Side-chain changes in a minibinder against putative pterin-4-alpha-carbinolamine dehydratase

Target sequence: MDLTRKKCLPCQGGESKLKPSEIEKYLSEINTNWKLKGPPDKIVKEFEFKDFMEAIDFVNKVAGLAEKEGHHPDIYIHNYKKVQIELLTHEIGGLHENDFIMAAKIEKLKTLLEET

Starting binder sequence: SSSFSFASDKGWEILLDFYLEFNENLEGDEEEEEKFEKEFKKALREEFGLSEKKAEKLAKKHFEIFRKIQEKFKKRREN

Predicted starting complex, target first:
Amino acid sequence: MDLTRKKCLPCQGGESKLKPSEIEKYLSEINTNWKLKGPPDKIVKEFEFKDFMEAIDFVNKVAGLAEKEGHHPDIYIHNYKKVQIELLTHEIGGLHENDFIMAAKIEKLKTLLEET
Amino acid sequence: SSSFSFASDKGWEILLDFYLEFNENLEGDEEEEEKFEKEFKKALREEFGLSEKKAEKLAKKHFEIFRKIQEKFKKRREN
């Protein structure tokens, strides 16, 4: 099932973090240079834009998506045209399916932005 | 009244919502294409008050745009 058609569901603090094998499977499904970092486990990707205003526009669009999904990445704008996105689920101190749902949606958002 | 633009917050939200639900397997499926165009047209008319003819034209255009984007996205994942 395509991750971008899924809705981020509220994560209960009693849920288990994804295991390494599950993380590897999700990263393979995204297949777009998201890197595992930690501890605590998180996925990270850096995006580069033409200029500062395009980077800001992307951040605002990601913010709109995050508000609608109820799942918020850490967002770091640096070197005026670079944006680093970090995803983890604080309630469990690690990675959850929601983190990969958001990563997949951000990738489609980026592609849509480039092509329109 | 607000002016229509896909660059506006509301216009972008509609565009993204439909693209996130867009299925690459819809290519060549006339029933699913008609469903997409109907729902997209409805969303544009409800939000911006566009004429039936303008909304229909935009819906047909964006179905083709999304299909083309999906093809590019699929090629990137294969490389």
């Amino acid at each position: 099932m395509d991750l971008t058609r899924k809705k981020c569901l509220p994560c209960q603090g009693g849920e288990s973090k994804l295991k390494p094998s599950e993380i590897e499977k999700y990263l393979s499904e995204i297949n777009t240079n998201w890197k595992l970092k930690g501890p605590p486990d998180k996925i990270v990707k850096e995006f580069e834009f033409k200029d500062f205003m395009e980077a800001i526009d992307f951040v605002n669009k990601v913010a709109g998506l995050a508000e609608k999904e109820g799942h918020h990445p850490d967002i770091y704008i640096h070197n005026y045209k670079k944006v680093q996105i970090e995803l983890l689920t604080h309630e469990i101190g690690g990675l959850h399916e929601n983190d990969f749902i958001m990563a997949a949606k951000i990738e489609k958002l980026k592609t849509l932005l480039e092509e329109t | 009244s607000s002016s229509f633009s896909f660059a506006s917050d509301k216009g972008w939200e509609i565009l993204l919502d439909f693209y996130l639900e867009f299925n690459e397997n819809l290519e060549g499926d006339e029933e699913e294409e008609e469903k997409f165009e109907k729902e997209f047209k409805k969303a544009l008319r409800e939000e911006f008050g566009l004429s039936e003819k303008k909304a229909e034209k935009l819906a047909k255009k964006h179905f083709e745009i999304f299909r083309k984007i999906q093809e590019k996205f699929k090629k990137r994942r294969e490389n």

All structures and binding effects described here are computed predictions, and none was measured.

The first design made the change I65L in the binder's third helix, and it ranked better than the starting sequence. Ile65 had only grazed the target's Thr116, while leucine lightly reached both Glu115 and Thr116. Leucine is similarly hydrophobic but branches farther from the backbone and generally suits a helix better, which may have mattered more than such faint contact. This design became the incumbent, the best so far and the base for further changes.

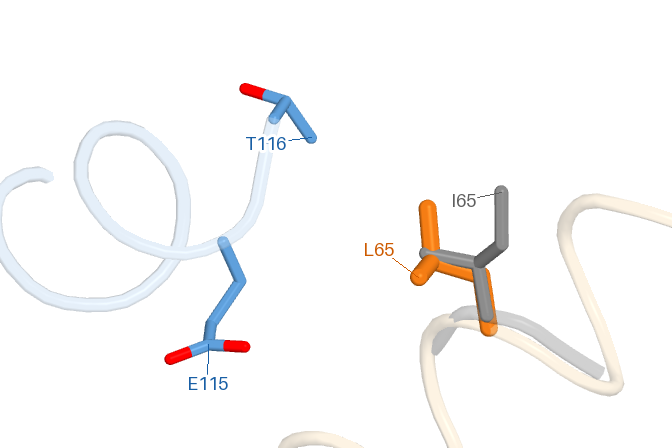
I65L beside target Glu115 and Thr116, with the old side chain in gray, the new one in orange and target residues in blue. Here and below, any dashes link polar atoms that lie close in one sampled model; the text follows the consensus of the predictions, so the two can differ.

W12Y and D17Q, both in the binder's first helix, together gave a large predicted loss. Trp12 had rested against target Lys61, Leu109, Leu112 and Leu113, and Asp17 had formed a salt bridge with target Lys68. The variant could not be placed reliably on the target. Tyrosine offers less hydrophobic surface and glutamine has no charge, so either change could have been responsible.

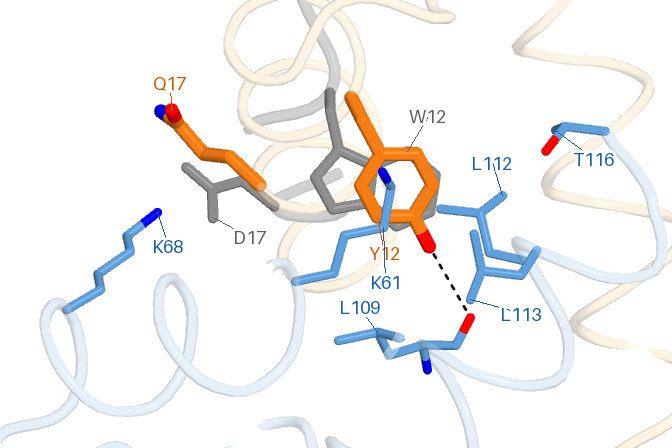
W12Y and D17Q with target Lys61, Lys68, Leu109, Leu112 and Leu113.

The pair E21F and F73T scored below the incumbent. Binder position 21 made only glancing contact with target Arg5 as either residue, although phenylalanine gave up a complementary charge. In the third helix, Phe73 had lain against target Thr111 and Glu115, whereas the small threonine kept no consistent contact. Losing that ring is a plausible cause, but the two effects were not separated.

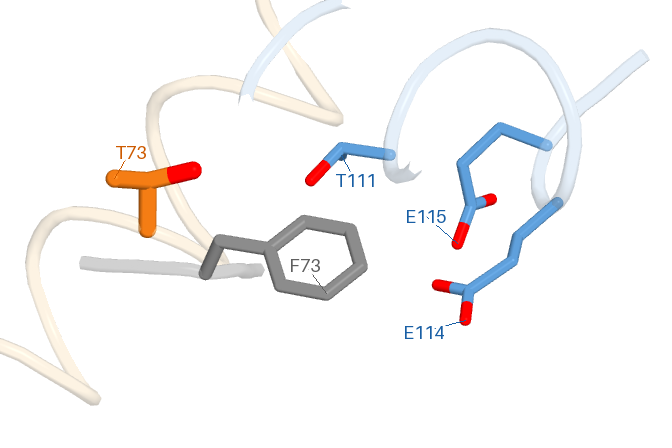
F73T with target Thr111, Glu114 and Glu115.

W12S on its own was strongly disfavored by the calculation. With serine in place of the binder's tryptophan, no dependable binding pose emerged. A short polar side chain cannot cover the target's Leu109, Leu112 and Leu113 or lie along Lys61 as the indole did. This suggests that Trp12 was an anchor, and that shrinking it to tyrosine could have contributed to the earlier loss.

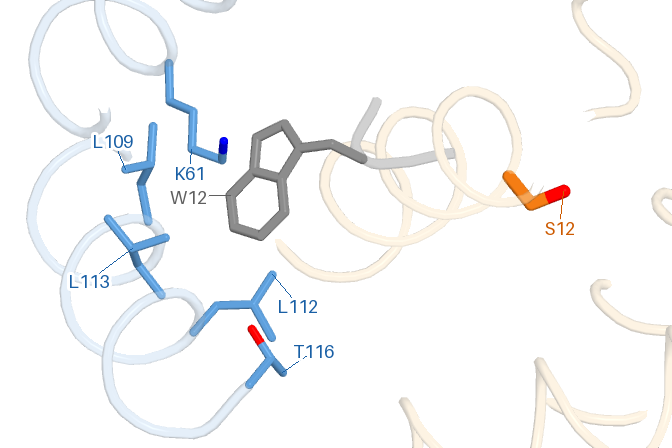
W12S overlaid on the earlier design's pose, with target Lys61, Leu109, Leu112 and Leu113.

I69V, in the third helix, ranked about level with the incumbent. Ile69 had contacted target Glu115, and the shorter valine met Thr111 and Leu112 as well. Binder Lys72 gained contact with target Thr111 and a salt bridge to Glu114, and binder Phe73 reached target Glu107. The helix seems to have settled differently, but the added contacts brought no clear predicted benefit, and the change was not kept.

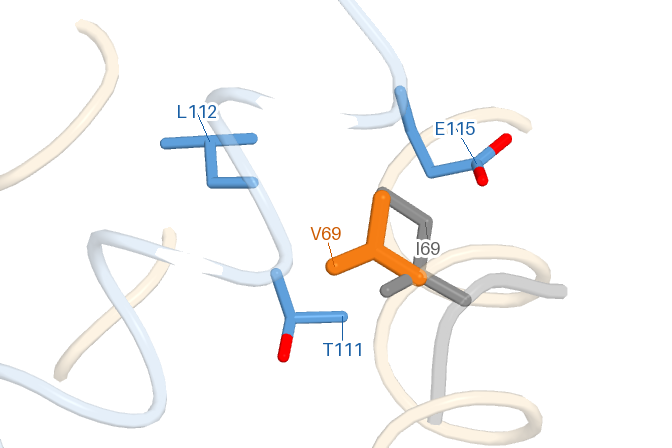
I69V with target Thr111, Leu112 and Glu115.

Combining L16E with F66Y was expected to reduce affinity sharply. Leu16, in the binder's first helix, had nestled against target Leu109 and Leu112, while Phe66 in the third helix had just brushed Leu112. The variant had no trustworthy pose. A carboxylate against leucines looked like the greater liability, though the new tyrosine hydroxyl could also have played a part.

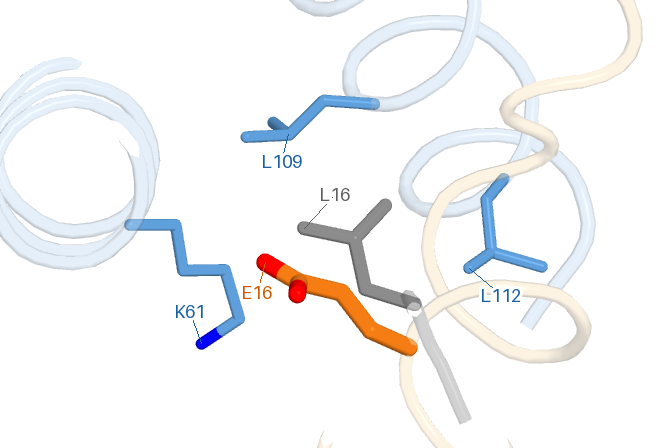
L16E overlaid on the earlier design's pose, with target Lys61, Leu109 and Leu112.

With L20Q, the design scored far below the incumbent. Leu20 in the first helix had lain against target Lys105 and Lys108 and made a backbone-mediated hydrogen bond with target Thr4. The glutamine variant yielded no convincing complex. Lysine is charged only at its tip, and its hydrocarbon stem can serve as a packing surface, which probably suited leucine better than a polar amide.

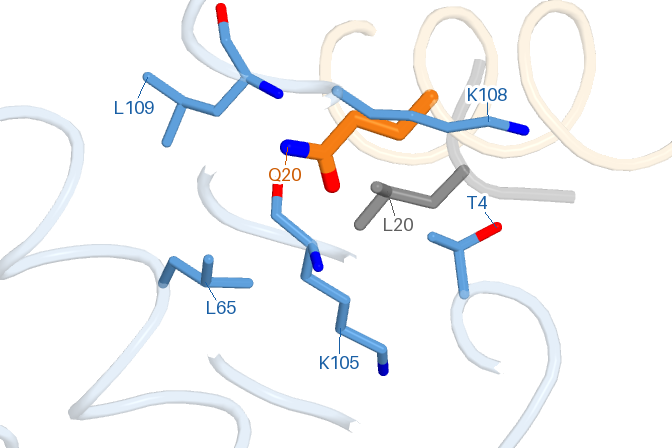
L20Q overlaid on the earlier design's pose, with target Thr4, Lys105 and Lys108.

I69V returned alongside F73Y, and the result was a predicted gain. Val69 again extended from target Glu115 to Thr111 and Leu112. Where Phe73 had met target Thr111 and Glu115, tyrosine lay against Glu107, Lys108 and Thr111. Binder Asn23 also gained contact with target Arg5, binder Lys72 reached target Thr111, and the binder's own Lys68 formed a salt bridge with target Glu115.

Since I69V alone had been neutral, the benefit probably came from the tyrosine or from the pairing. Tyrosine keeps an aromatic ring and adds a hydroxyl that may suit these polar neighbors. The new incumbent carried I65L, I69V and F73Y.

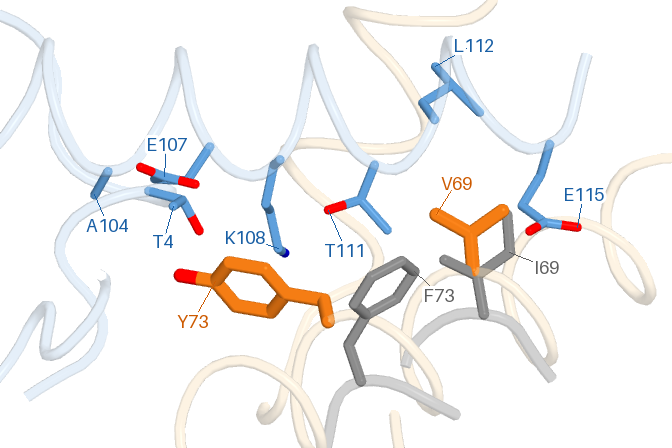
F73Y and I69V with target Glu107, Lys108, Thr111, Leu112 and Glu115.

A design with Y19F and R77I ranked worse. In the first helix, Phe19 retained the tyrosine's contacts with target Lys108 and Leu112. Near the end of the third helix, Arg77 had hydrogen-bonded to the backbone of target Glu29. Isoleucine lost that bond and leaned on target Ile30 instead, while a backbone-mediated hydrogen bond with target Asn31 survived. The contacts pointed toward position 77, although this pair could not establish it.

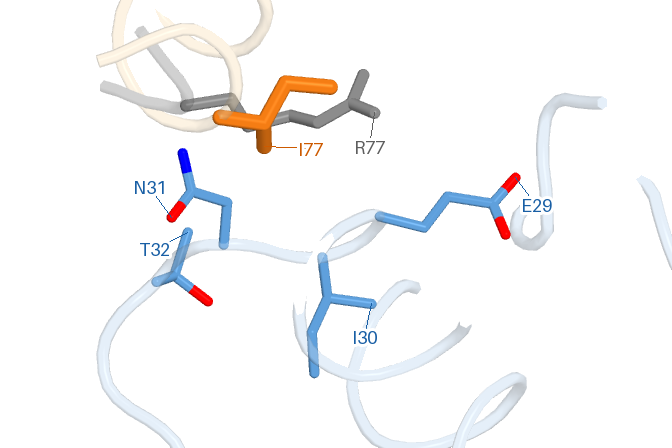
R77I with target Glu29, Ile30, Asn31 and Thr32.

Q70D left the predicted affinity essentially unchanged. Both glutamine and aspartate at this third-helix position only skimmed target Lys108, so the added negative charge made no salt bridge there. Elsewhere, the bridge between binder Glu21 and target Arg5 disappeared. Position 70 appeared to be peripheral, and the incumbent kept its glutamine.

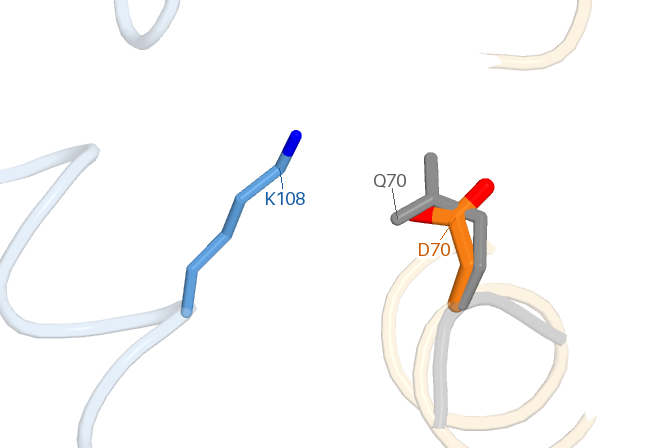
Q70D with target Lys108.

E27A, in a binder loop, ranked far worse. Neither glutamate nor alanine had any lasting contact with the target. Binder Tyr19 gained a backbone-mediated hydrogen bond with target Lys108, and binder Glu21 lost its salt bridge to target Arg5. That bridge had also vanished in the neutral Q70D design, so the contacts do not explain a loss this large. An effect on loop shape or overall charge is possible.

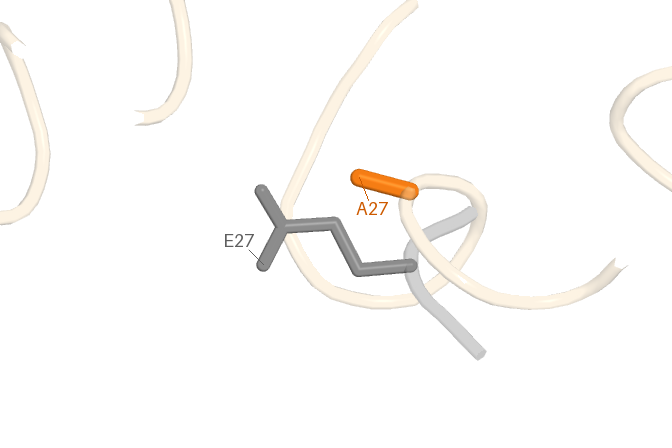
E27A, with no target residue near enough to be drawn.

Tried alone, L16E produced a large predicted loss. The binder's leucine had been in contact with target Leu109 and Leu112, and with glutamate there was again no reliable pose. This change was therefore damaging without any help from F66Y. The likely reason is that a charged group must give up water to sit against leucines, which offer it no polar partner in return.

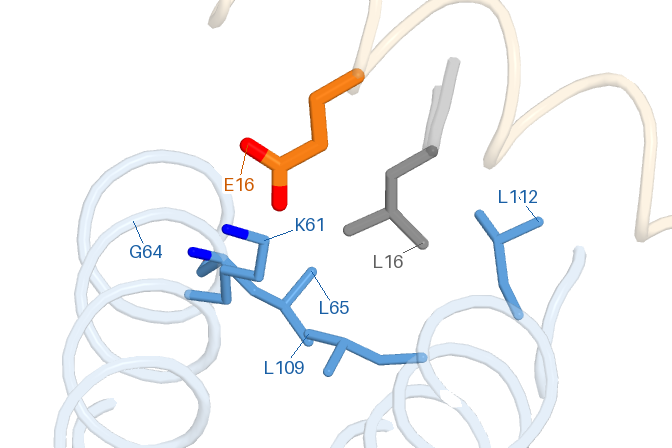
L16E overlaid on the earlier design's pose, with target Lys61, Leu65, Leu109 and Leu112.

Y19F paired with R67Q scored about the same as the incumbent and was not adopted. Phe19 preserved the contacts with target Lys108 and Leu112, and binder position 67, in the third helix, had no persistent target contact with either side chain. Nearby packing shifted: binder Leu15 left target Leu112, Leu16 traded target Leu109 and Leu112 for Lys68, and Leu20 picked up target Leu65 and Lys68. The hydroxyl of Tyr19 thus seemed dispensable, which made R77I the likelier cause of the earlier loss with Y19F.

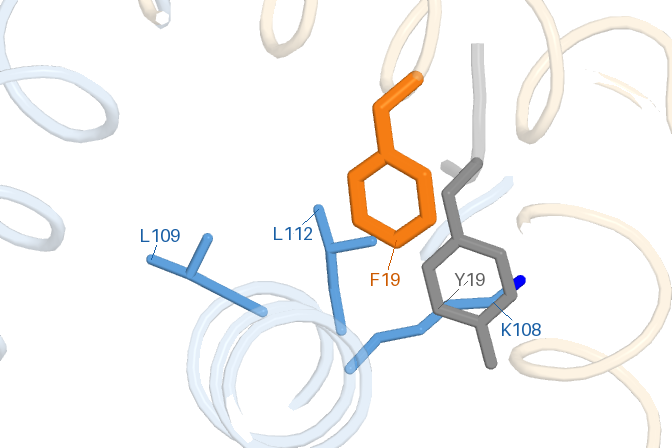
Y19F with target Lys108, Leu109 and Leu112.

The calculation disfavored E24N, a change in the loop after the binder's first helix. Glu24 had no stable contact with the target, whereas asparagine came to rest against target Arg5. The new contact evidently did not make for a better design. One possibility is that the glutamate's negative charge was useful near that arginine even without a direct salt bridge.

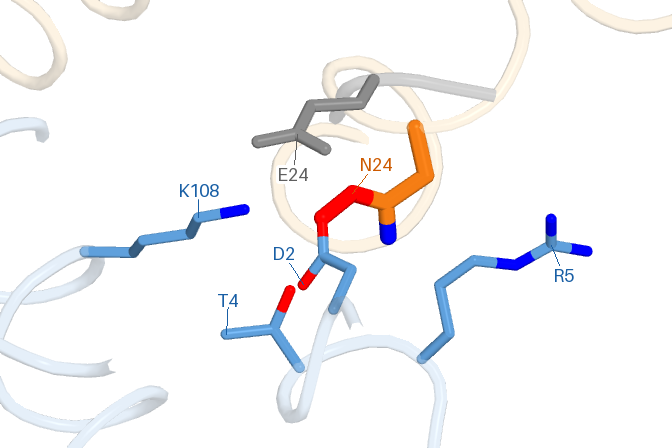
E24N with target Asp2, Thr4, Arg5 and Lys108.

Next door, N23R was expected to reduce affinity substantially. Binder Asn23 had sat against target Arg5, and the arginine variant could not be positioned with confidence. It introduced a long, positively charged side chain beside a target residue of the same charge, so repulsion, crowding or both may have been at work.

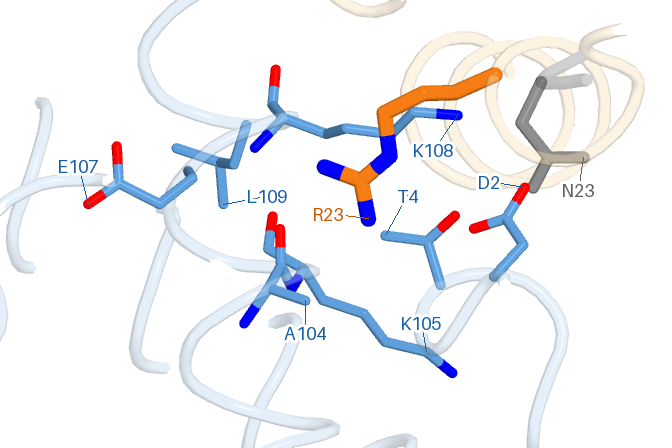
N23R overlaid on the earlier design's pose, with target Asp2, Thr4, Lys105, Glu107 and Lys108.

R76M together with R77I scored below the incumbent. Binder Arg76 had made a hydrogen bond to target Thr111 and a salt bridge to Glu114, and methionine exchanged these for contact with target Thr32. Ile77 again touched target Ile30 and kept the backbone-mediated bond with Asn31, but lacked the bond to Glu29. Binder Leu15, Leu16 and Leu20 shifted as they had in the neutral Y19F and R67Q design. The lost polar bonds are therefore the more plausible explanation, though the cost of R76M alone remained unknown.

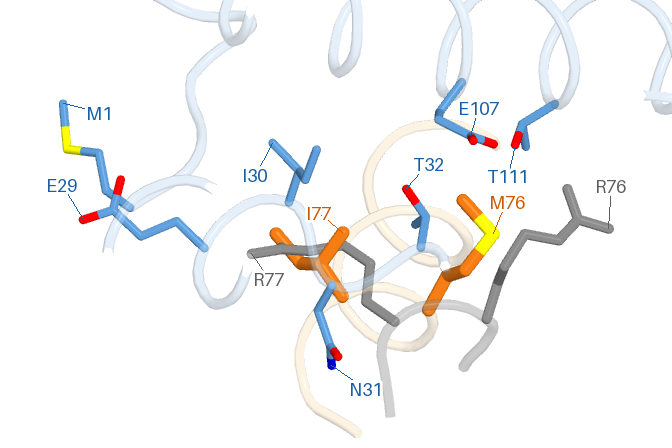
R76M and R77I with target Glu29, Ile30, Asn31, Thr32 and Thr111.

Y73N was heavily disfavored by the calculation. The binder's tyrosine had spanned target Glu107, Lys108 and Thr111, and asparagine left no credible pose. Asparagine can form hydrogen bonds but has neither the reach nor the flat surface of a ring. Taken with the design containing F73T, this suggests that polarity helps here only when aromatic bulk is retained.

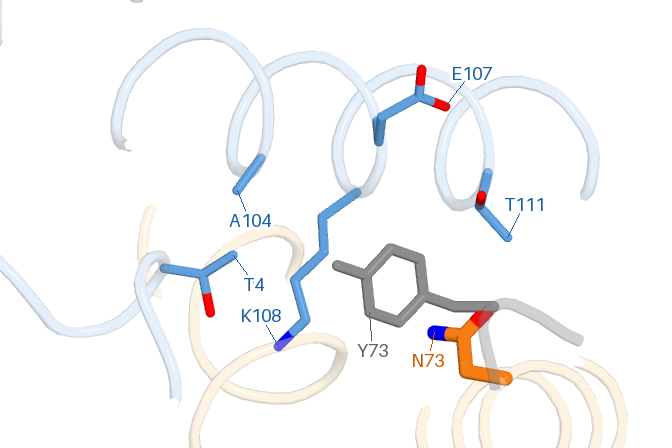
Y73N overlaid on the earlier design's pose, with target Glu107, Lys108 and Thr111.

Reversing a loop charge with E24K gave a large predicted loss. Binder Glu24 had made no regular target contact, while lysine came just within reach of target Arg5, and the salt bridge from binder Glu21 to that arginine was lost. Neutral asparagine had ranked worse and positive lysine far worse, a progression consistent with a preference for negative charge near Arg5.

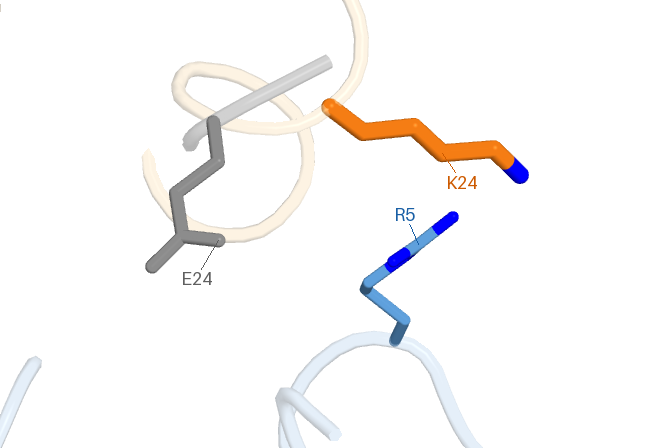
E24K with target Arg5, showing the old binder overlaid on the new pose.

The best design overall carried I65L, I69V and F73Y. It ranked better than the starting binder, and its interface was predicted with confidence.

Final binder sequence: SSSFSFASDKGWEILLDFYLEFNENLEGDEEEEEKFEKEFKKALREEFGLSEKKAEKLAKKHFELFRKVQEKYKKRREN

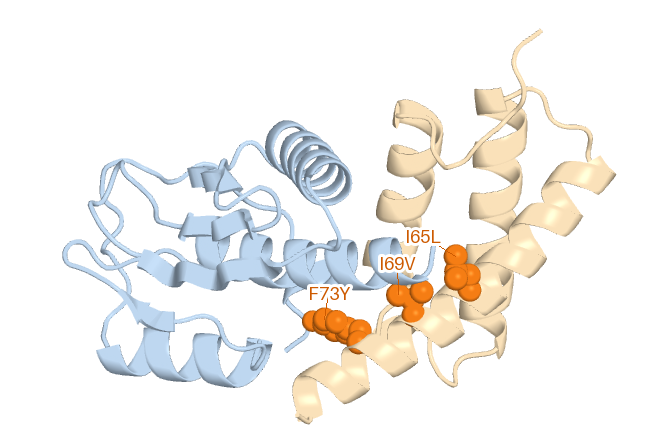
The whole final complex, with the target in pale blue, the binder in pale orange and side chains that differ from the start as orange spheres.

The predictions favor a binder that covers the target's helical patch of Leu109, Leu112 and Leu113, along with the neighboring lysine stems, using large hydrophobic side chains. In the first helix that means tryptophan at 12, leucines at 16 and 20, and a ring at 19, where tyrosine and phenylalanine both seemed acceptable. In the third helix they favor leucine at 65 and tyrosine at 73, the latter against target Glu107, Lys108 and Thr111 and accompanied by valine at 69.

Around that core, the modelled interface pairs opposite charges. Binder Glu13 and Asp17 meet target Lys68, binder Glu21 meets target Arg5, and binder Lys68, Lys72 and Arg76 face the target's acidic Glu114 and Glu115, although these pairs were not tested individually. The predictions also favor keeping Arg77, which bonds to the backbone of target Glu29, and the loop's Asn23, Glu24 and Glu27, even though those glutamates showed no sustained contact. They disfavor small or polar replacements at 12, 16, 20 and 73, positive charge at 23 or 24, and exchanging the arginines at 76 and 77 for hydrophobic residues.